User: What is the target?

Expert: It is a nucleotidyltransferase substrate binding protein like protein, or possibly one domain of it.

User: Here is its sequence: MDILDALLKIEKYAARGKQAFLEEELIQVWIIHYILIAGEAASQLSDSLKRNHTDIPWKGIIGMRNVLVHQYFGLDLDELWDTVSTDLPVLKARIQELLTEK

And here is the starting minibinder, 63 residues long: SNEEIDREIEYLERQVEALEDLLERVEAEGDDDDESKESKEMLKEAIESHQAQIAYLRRRRNQ

Predicted complex (target, then binder):
């Protein structure tokens, strides 16, 4: 699964809203799981590719994976939601732009 | 230290227990749609990842 596919999955589950995210453990697990997949996929991209697209916060998404790995429960959910609702849509747009460049 | 490793293993074991309980609830609903299948697959992958980390930490004990 590539980075864009993972971000689309996060968007799908986040679209159910903040209340559902805070109340439903399954949604929380889905969102965390796909954040980890996105970070792992970013870590596997070549250094050459990442150096050519420094406007994309590669270290940010990779770092988020490192913080969240194996921490599906007991997180600060309000802080995670802020990341999901604010930062990840921007990253998705930048990844989509990358994939349409020649 | 081995004490920090043991605490992390206990934490991971609690995460696995919570994930297994959630998987059991999804399985008990008996739904066969694509979302239910995706949820089961995702939960199994998360459980396997946690179990692999536990196994890794147990091998590292006393190193």
């Amino acid at each position: 699964m590539d980075i864009l596919d993972a971000l689309l999955k996060i968007e799908k589950y986040a679209a159910r809203g903040k209340q559902a995210f805070l109340e439903e453990e399954l949604i929380q697990v889905w969102i965390i799981h796909y954040i980890l997949i996105a970070g792992e996929a970013a870590s596997q991209l070549s250094d050459s590719l990442k150096r050519n697209h420094t406007d994309i916060p590669w270290k940010g998404i990779i770092g988020m994976r490192n913080v969240l790995v194996h921490q599906y429960f007991g997180l600060d959910l309000d802080e995670l939601w802020d990341t999901v609702s604010t930062d990840l849509p921007v990253l998705k747009a930048r990844i989509q732009e990358l994939l349409t460049e020649k | 230290s081995n004490e920090e490793i043991d605490r992390e293993i206990e934490y991971l074991e609690r995460q696995v227990e919570a994930l297994e309980d959630l998987l059991e609830r999804v399985e008990a609903e008996g739904d066969d749609d694509d979302e239910s299948k995706e949820s089961k697959e995702m939960l199994k992958e998360a459980i396997e990842s946690h179990q692999a980390q536990i196994a890794y930490l147990r091998r590292r004990r006393n190193q």

Where does it sit?

Expert: Its first two helices lie against a helical face of the target, including Leu26, Val29 and Trp30, and the target's loop from His70 to Phe73. All structures and effects here are computed by a prediction model, not measured.

User: Each round changes the baseline, the best binder so far. Would ordering methionine 42 to isoleucine give me a better binder?

Expert: Yes, a better one is predicted, and it becomes the baseline. On helix 2, Met42 touches the target's Val29, Trp30 and His33, whereas isoleucine meets His33 and Tyr34. The binder's His50 also gains a hydrogen bond to the target's His70 backbone. A compact, branched side chain may fit these rings better.

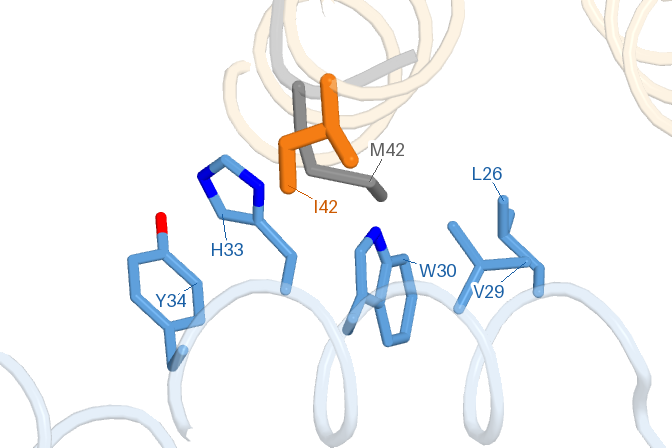
Methionine 42 to isoleucine, with the old side chain gray, the new one orange, and target residues including Trp30, His33 and Tyr34 blue. Throughout, dashed lines are the polar contacts of just the one model drawn; a bond that most other predictions lack is treated as absent in the text.

User: Up, down or flat: how does serine 39 to glutamate affect binding?

Expert: Sharply down, in the prediction. Ser39, on helix 2, touches the target's Leu26 and hydrogen bonds to Trp30. The variant has no reliable placement, perhaps because this snug spot cannot accommodate a longer, charged group.

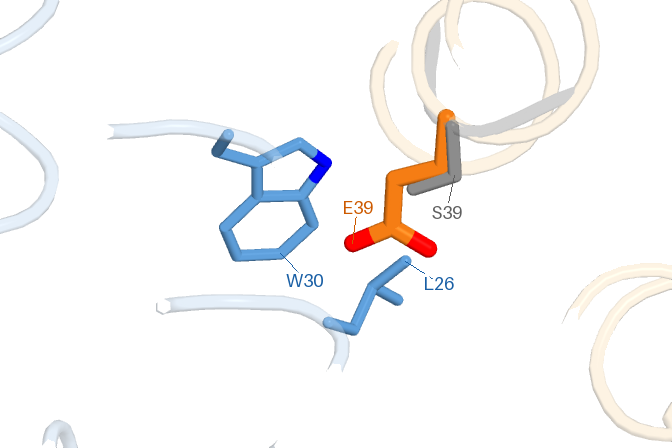
Serine 39 to glutamate, laid onto the earlier pose, near target Leu26 and Trp30.

User: Does histidine 50 to leucine undermine what the baseline does well?

Expert: No, it is predicted to build on it, and is carried forward. This helix 2 position loses its hydrogen bond but still rests against the target's His70 and Tyr72, so nonpolar contact seems sufficient. The binder's Gln15 now bonds to that His70 backbone, and several binder leucines shift their contacts.

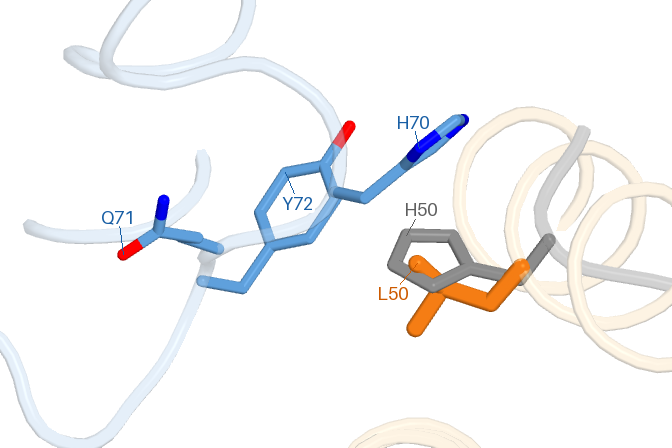
Histidine 50 to leucine beside target His70, Gln71 and Tyr72.

User: On this new baseline, could serine 39 to glutamate weaken the interaction?

Expert: Yes, it likely weakens it greatly. Serine nestles against the target's Leu26 and Trp30, bonding to the latter, and glutamate again leaves the docking uncertain. The baseline stays.

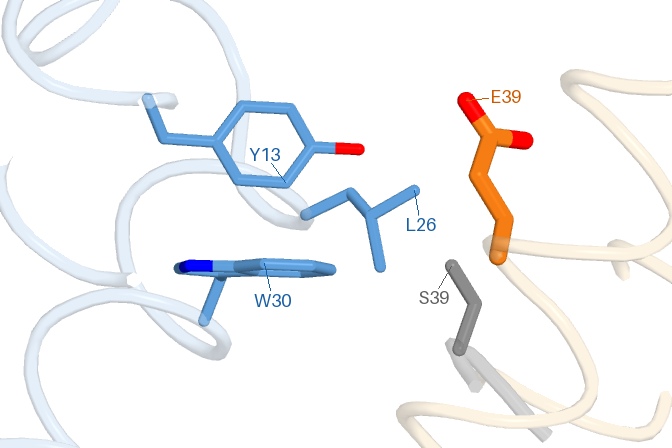
Serine 39 to glutamate near target Tyr13, Leu26 and Trp30.

User: Does the glutamate 35 to lysine variant bind more tightly?

Expert: No, far less tightly, as modelled. Glu35, on helix 2, forms a salt bridge with the target's Arg16 and touches Trp30. Lysine yields no dependable structure, plausibly because it brings positive charge toward the arginine.

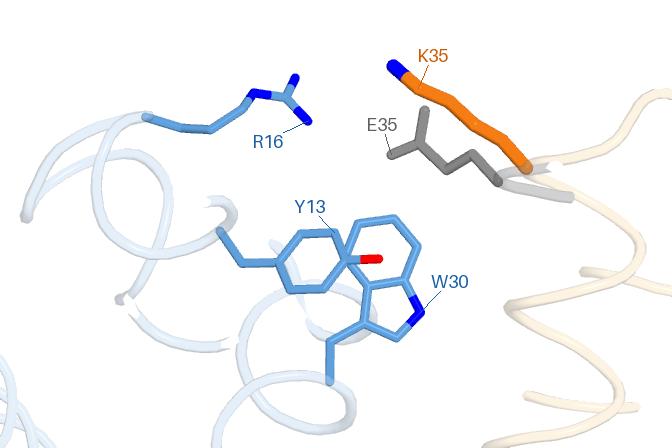
Glutamate 35 to lysine near target Tyr13, Arg16 and Trp30.

User: Would you expect glutamate 35 to tryptophan to loosen the hold?

Expert: Yes, I would expect it to loosen. The ring reaches the target's Tyr13, Leu26 and Trp30, but the Arg16 salt bridge goes, as does the bond from binder Gln15 to target His70. Extra surface apparently cannot compensate.

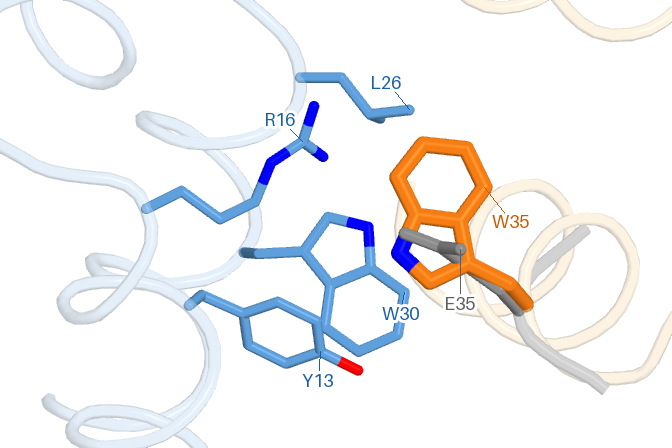
Glutamate 35 to tryptophan among target Tyr13, Arg16, Leu26 and Trp30.

User: Would glutamine 15 to asparagine give me a better binder?

Expert: No, a much worse one is predicted. From helix 1, Gln15 hydrogen bonds to the target backbone at His70, Tyr72 and Phe73. Asparagine keeps the Tyr72 and Phe73 bonds but loses the His70 bond and contact with Gln71. One carbon shorter, it probably cannot span the loop.

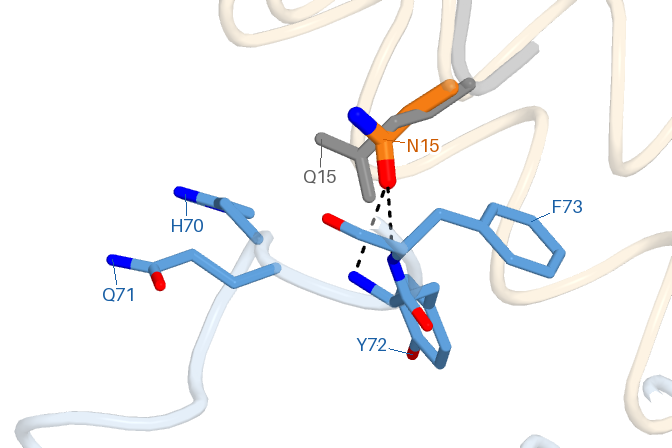
Glutamine 15 to asparagine against the target loop from His70 to Phe73.

User: Up, down or flat for leucine 19 to phenylalanine?

Expert: Far down, by prediction. Leu19, on helix 1, sits against the target's Val29 and Phe73. Phenylalanine is also hydrophobic, yet gives no trustworthy pose, suggesting that its rigid ring is too bulky.

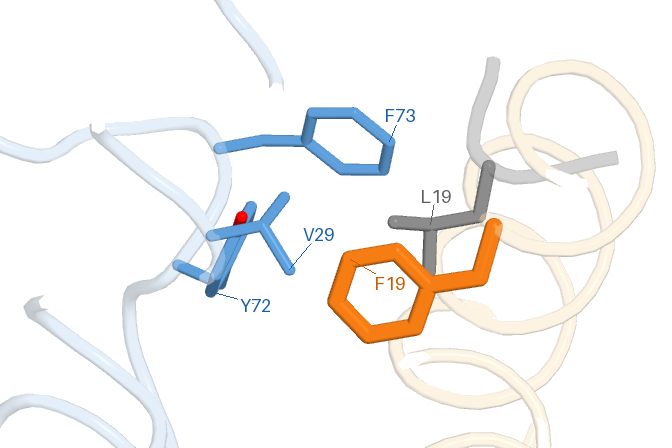
Leucine 19 to phenylalanine near target Val29, Tyr72 and Phe73.

User: Does alanine 18 to arginine undermine the baseline?

Expert: Yes, severely, in the model. Arginine keeps this helix 1 position's contact with the target's Phe73 and adds a salt bridge to Glu25. However, binder Gln15 loses its bonds to target His70 and Tyr72, and binder Tyr11 switches its backbone bond from target Phe73 to Gly74. The long side chain may disturb the fit against the loop.

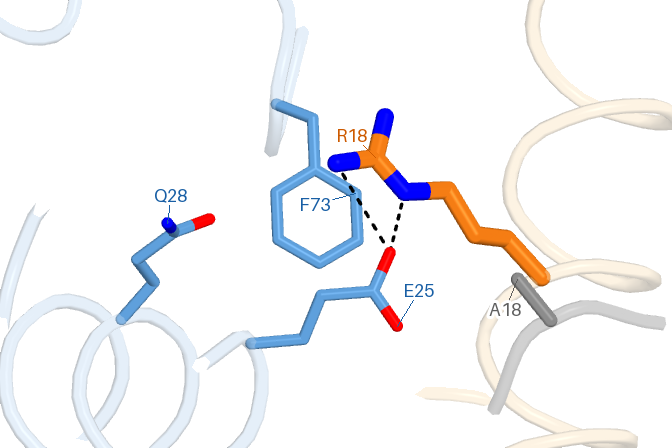
Alanine 18 to arginine near target Glu25, Gln28 and Phe73.

User: Could glutamine 15 to tryptophan, with alanine 18 to tryptophan, weaken the interaction?

Expert: Yes, the pair likely weakens it drastically. Both original residues touch the target's Phe73, and the variant cannot be placed with confidence. Crowding and the loss of glutamine's hydrogen bonds are plausible causes, though the substitutions' effects cannot be separated.

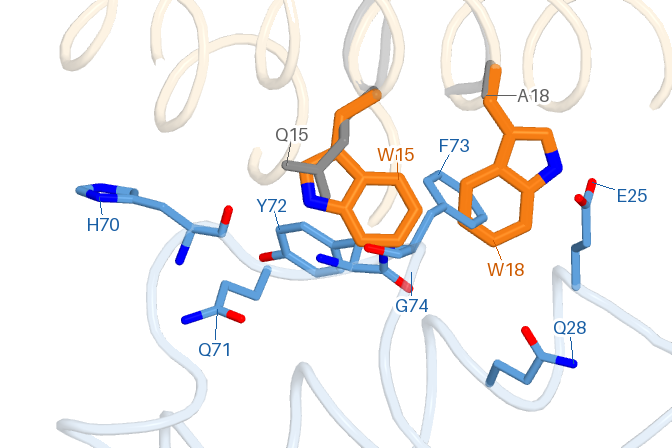
Glutamine 15 and alanine 18 to tryptophan, laid onto the earlier pose, near target Glu25 and His70 to Gly74.

User: Does glutamate 35 to leucine bind more tightly?

Expert: No, the prediction is less tightly. Leucine touches the target's Tyr13 and Trp30 but cannot pair with Arg16. Both neutral replacements cost less than lysine does, consistent with a preference for negative charge here.

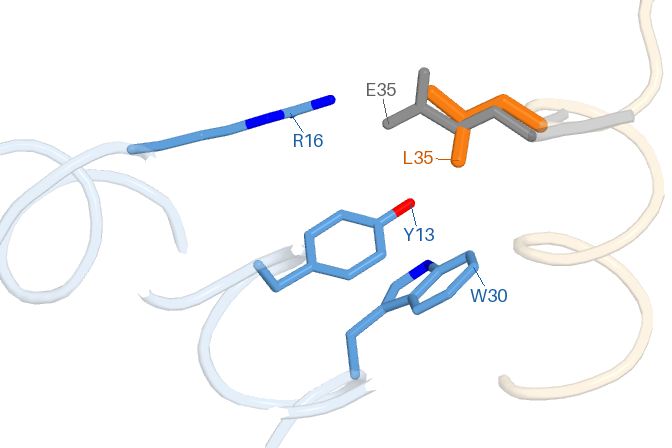
Glutamate 35 to leucine near target Tyr13, Arg16 and Trp30.

User: Would you expect leucine 22 to glutamate to loosen the hold?

Expert: Yes, considerably, going by the model. Leu22, on helix 1, leans on the target's Glu25. The variant has no convincing arrangement, perhaps because the two acids repel.

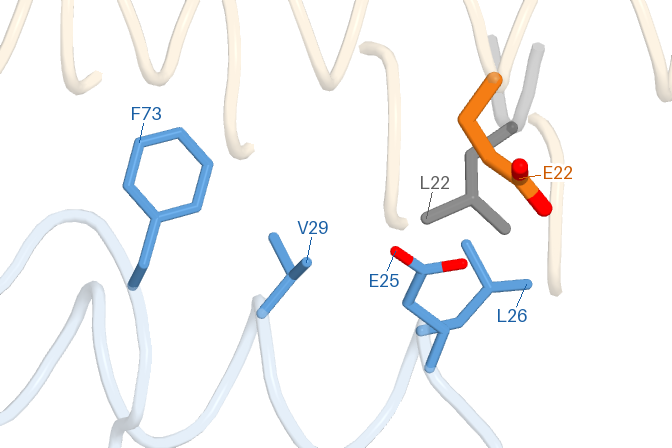
Leucine 22 to glutamate near target Glu25, Leu26, Val29 and Phe73.

User: Would ordering glutamate 38 to tyrosine, with glutamate 45 to threonine, give me a better binder?

Expert: No, the forecast is much worse, with no reliable docking. On helix 2, Glu38 forms a salt bridge with the target's Lys9 and hydrogen bonds to Tyr13 and Tyr34, while Glu45 only grazes His33. Losing the Glu38 network is the likelier cause, but this round cannot isolate it.

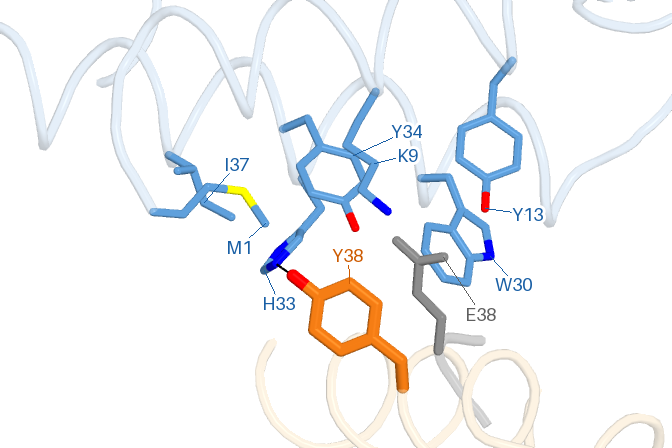
Glutamate 38 to tyrosine near target Lys9, Tyr13 and Tyr34.

User: Up, down or flat for glutamate 38 to asparagine alone?

Expert: Steeply down, as computed, with the pose unresolved. Asparagine can hydrogen bond, but presumably lacks the charge and reach to hold the target's Lys9, Tyr13 and Tyr34 together.

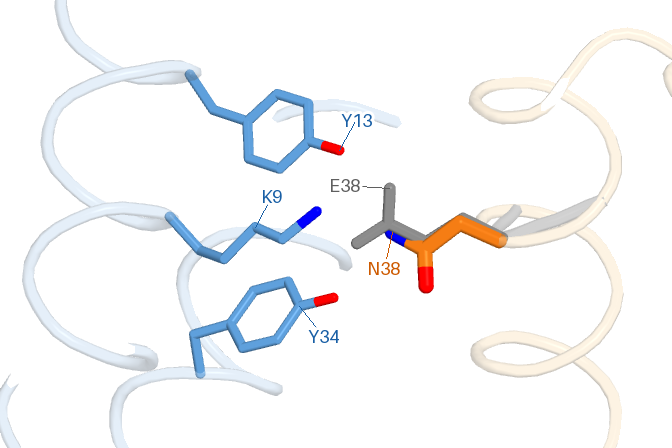
Glutamate 38 to asparagine, laid onto the earlier pose, near target Lys9, Tyr13 and Tyr34.

User: Does glutamate 38 to serine, with serine 49 to aspartate, undermine the baseline?

Expert: Yes, heavily, in the prediction, and no credible complex emerges. Position 38 again loses its charge, while Ser49, on helix 2, is the source of a hydrogen bond to the target's His70. The result fits a need for Glu38, leaving aspartate's own effect unknown.

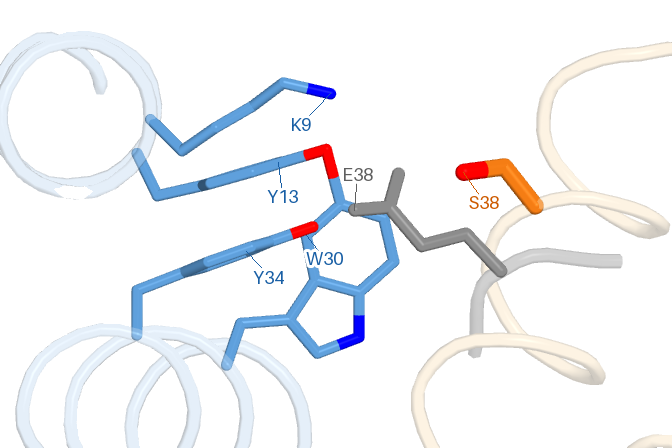
Glutamate 38 to serine near target Lys9, Tyr13, Trp30 and Tyr34.

User: Could glutamate 4 to isoleucine, with arginine 25 to glutamine, weaken the interaction?

Expert: Unlikely; the pair is predicted to strengthen it, and joins the baseline. Neither helix 1 position has lasting target contact before or after, since binder Arg25's starting salt bridge to target Glu25 has already gone. Contacts do not explain the gain, and neither substitution can be credited alone.

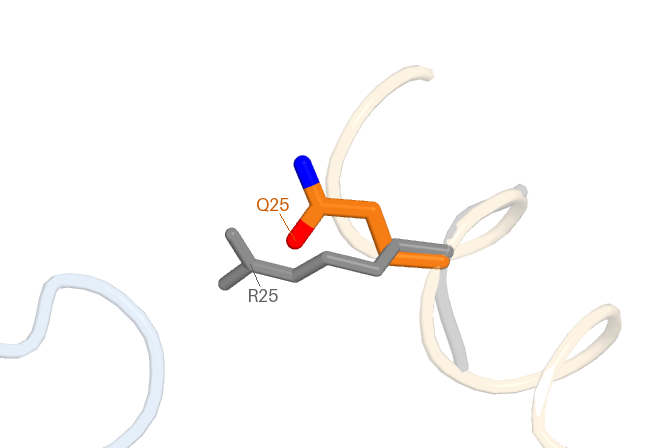
Arginine 25 to glutamine, with no target residue close enough to draw.

User: Does glutamine 15 to arginine, with serine 39 to lysine, bind more tightly?

Expert: No, far less tightly by prediction, without a settled pose. Long, positive side chains replace the residues bonding to the target's loop backbone and Trp30. Either could be responsible.

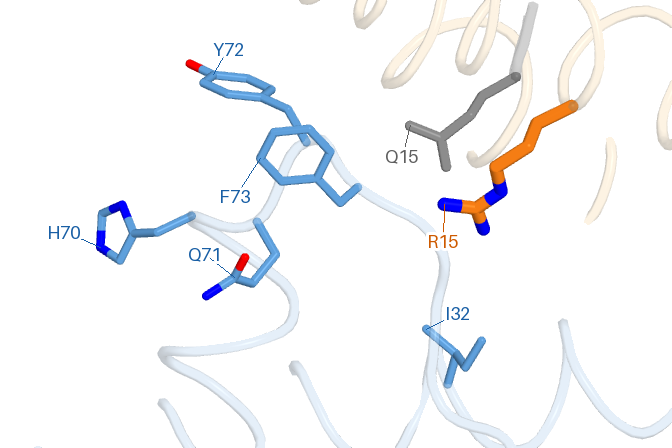
Glutamine 15 to arginine near target Ile32 and His70 to Phe73.

User: Which design is best overall?

Expert: The one carrying Ile4, Gln25, Ile42 and Leu50. It is predicted to bind far better than the start, with a confidently modelled interface.

Its sequence is: SNEIIDREIEYLERQVEALEDLLEQVEAEGDDDDESKESKEILKEAIESLQAQIAYLRRRRNQ

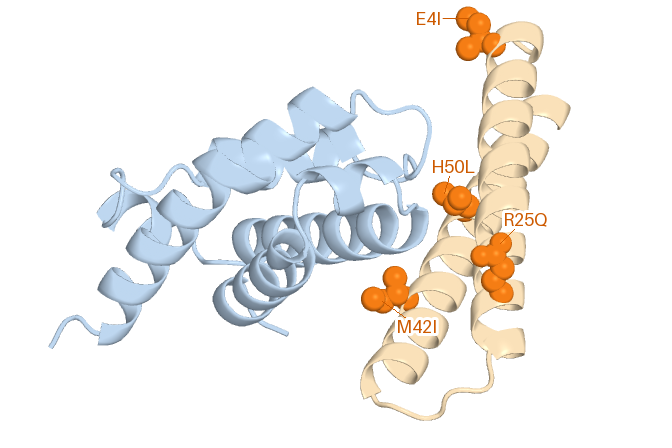
The final complex, with the target pale blue, the binder pale orange and changed side chains as orange spheres.

User: What does this target want from a binder?

Expert: The predictions favor a few well-placed polar groups. Binder Gln15 supplies an amide long enough to span the target's loop backbone, and Ser39 a small hydroxyl for target Trp30. Binder Glu35 and Glu38 supply negative charge for target Arg16 and Lys9.

Around these, they favor modest hydrophobic side chains on the binder: Ala18 and Leu19 by target Phe73, Leu22 by target Glu25, Ile42 against target Trp30, His33 and Tyr34, and Leu50 against target His70 and Tyr72.

They disfavor extra bulk at binder positions 18 and 19, acids at 22 and 39, shortening Gln15, and giving up the negative charge at 35 or 38.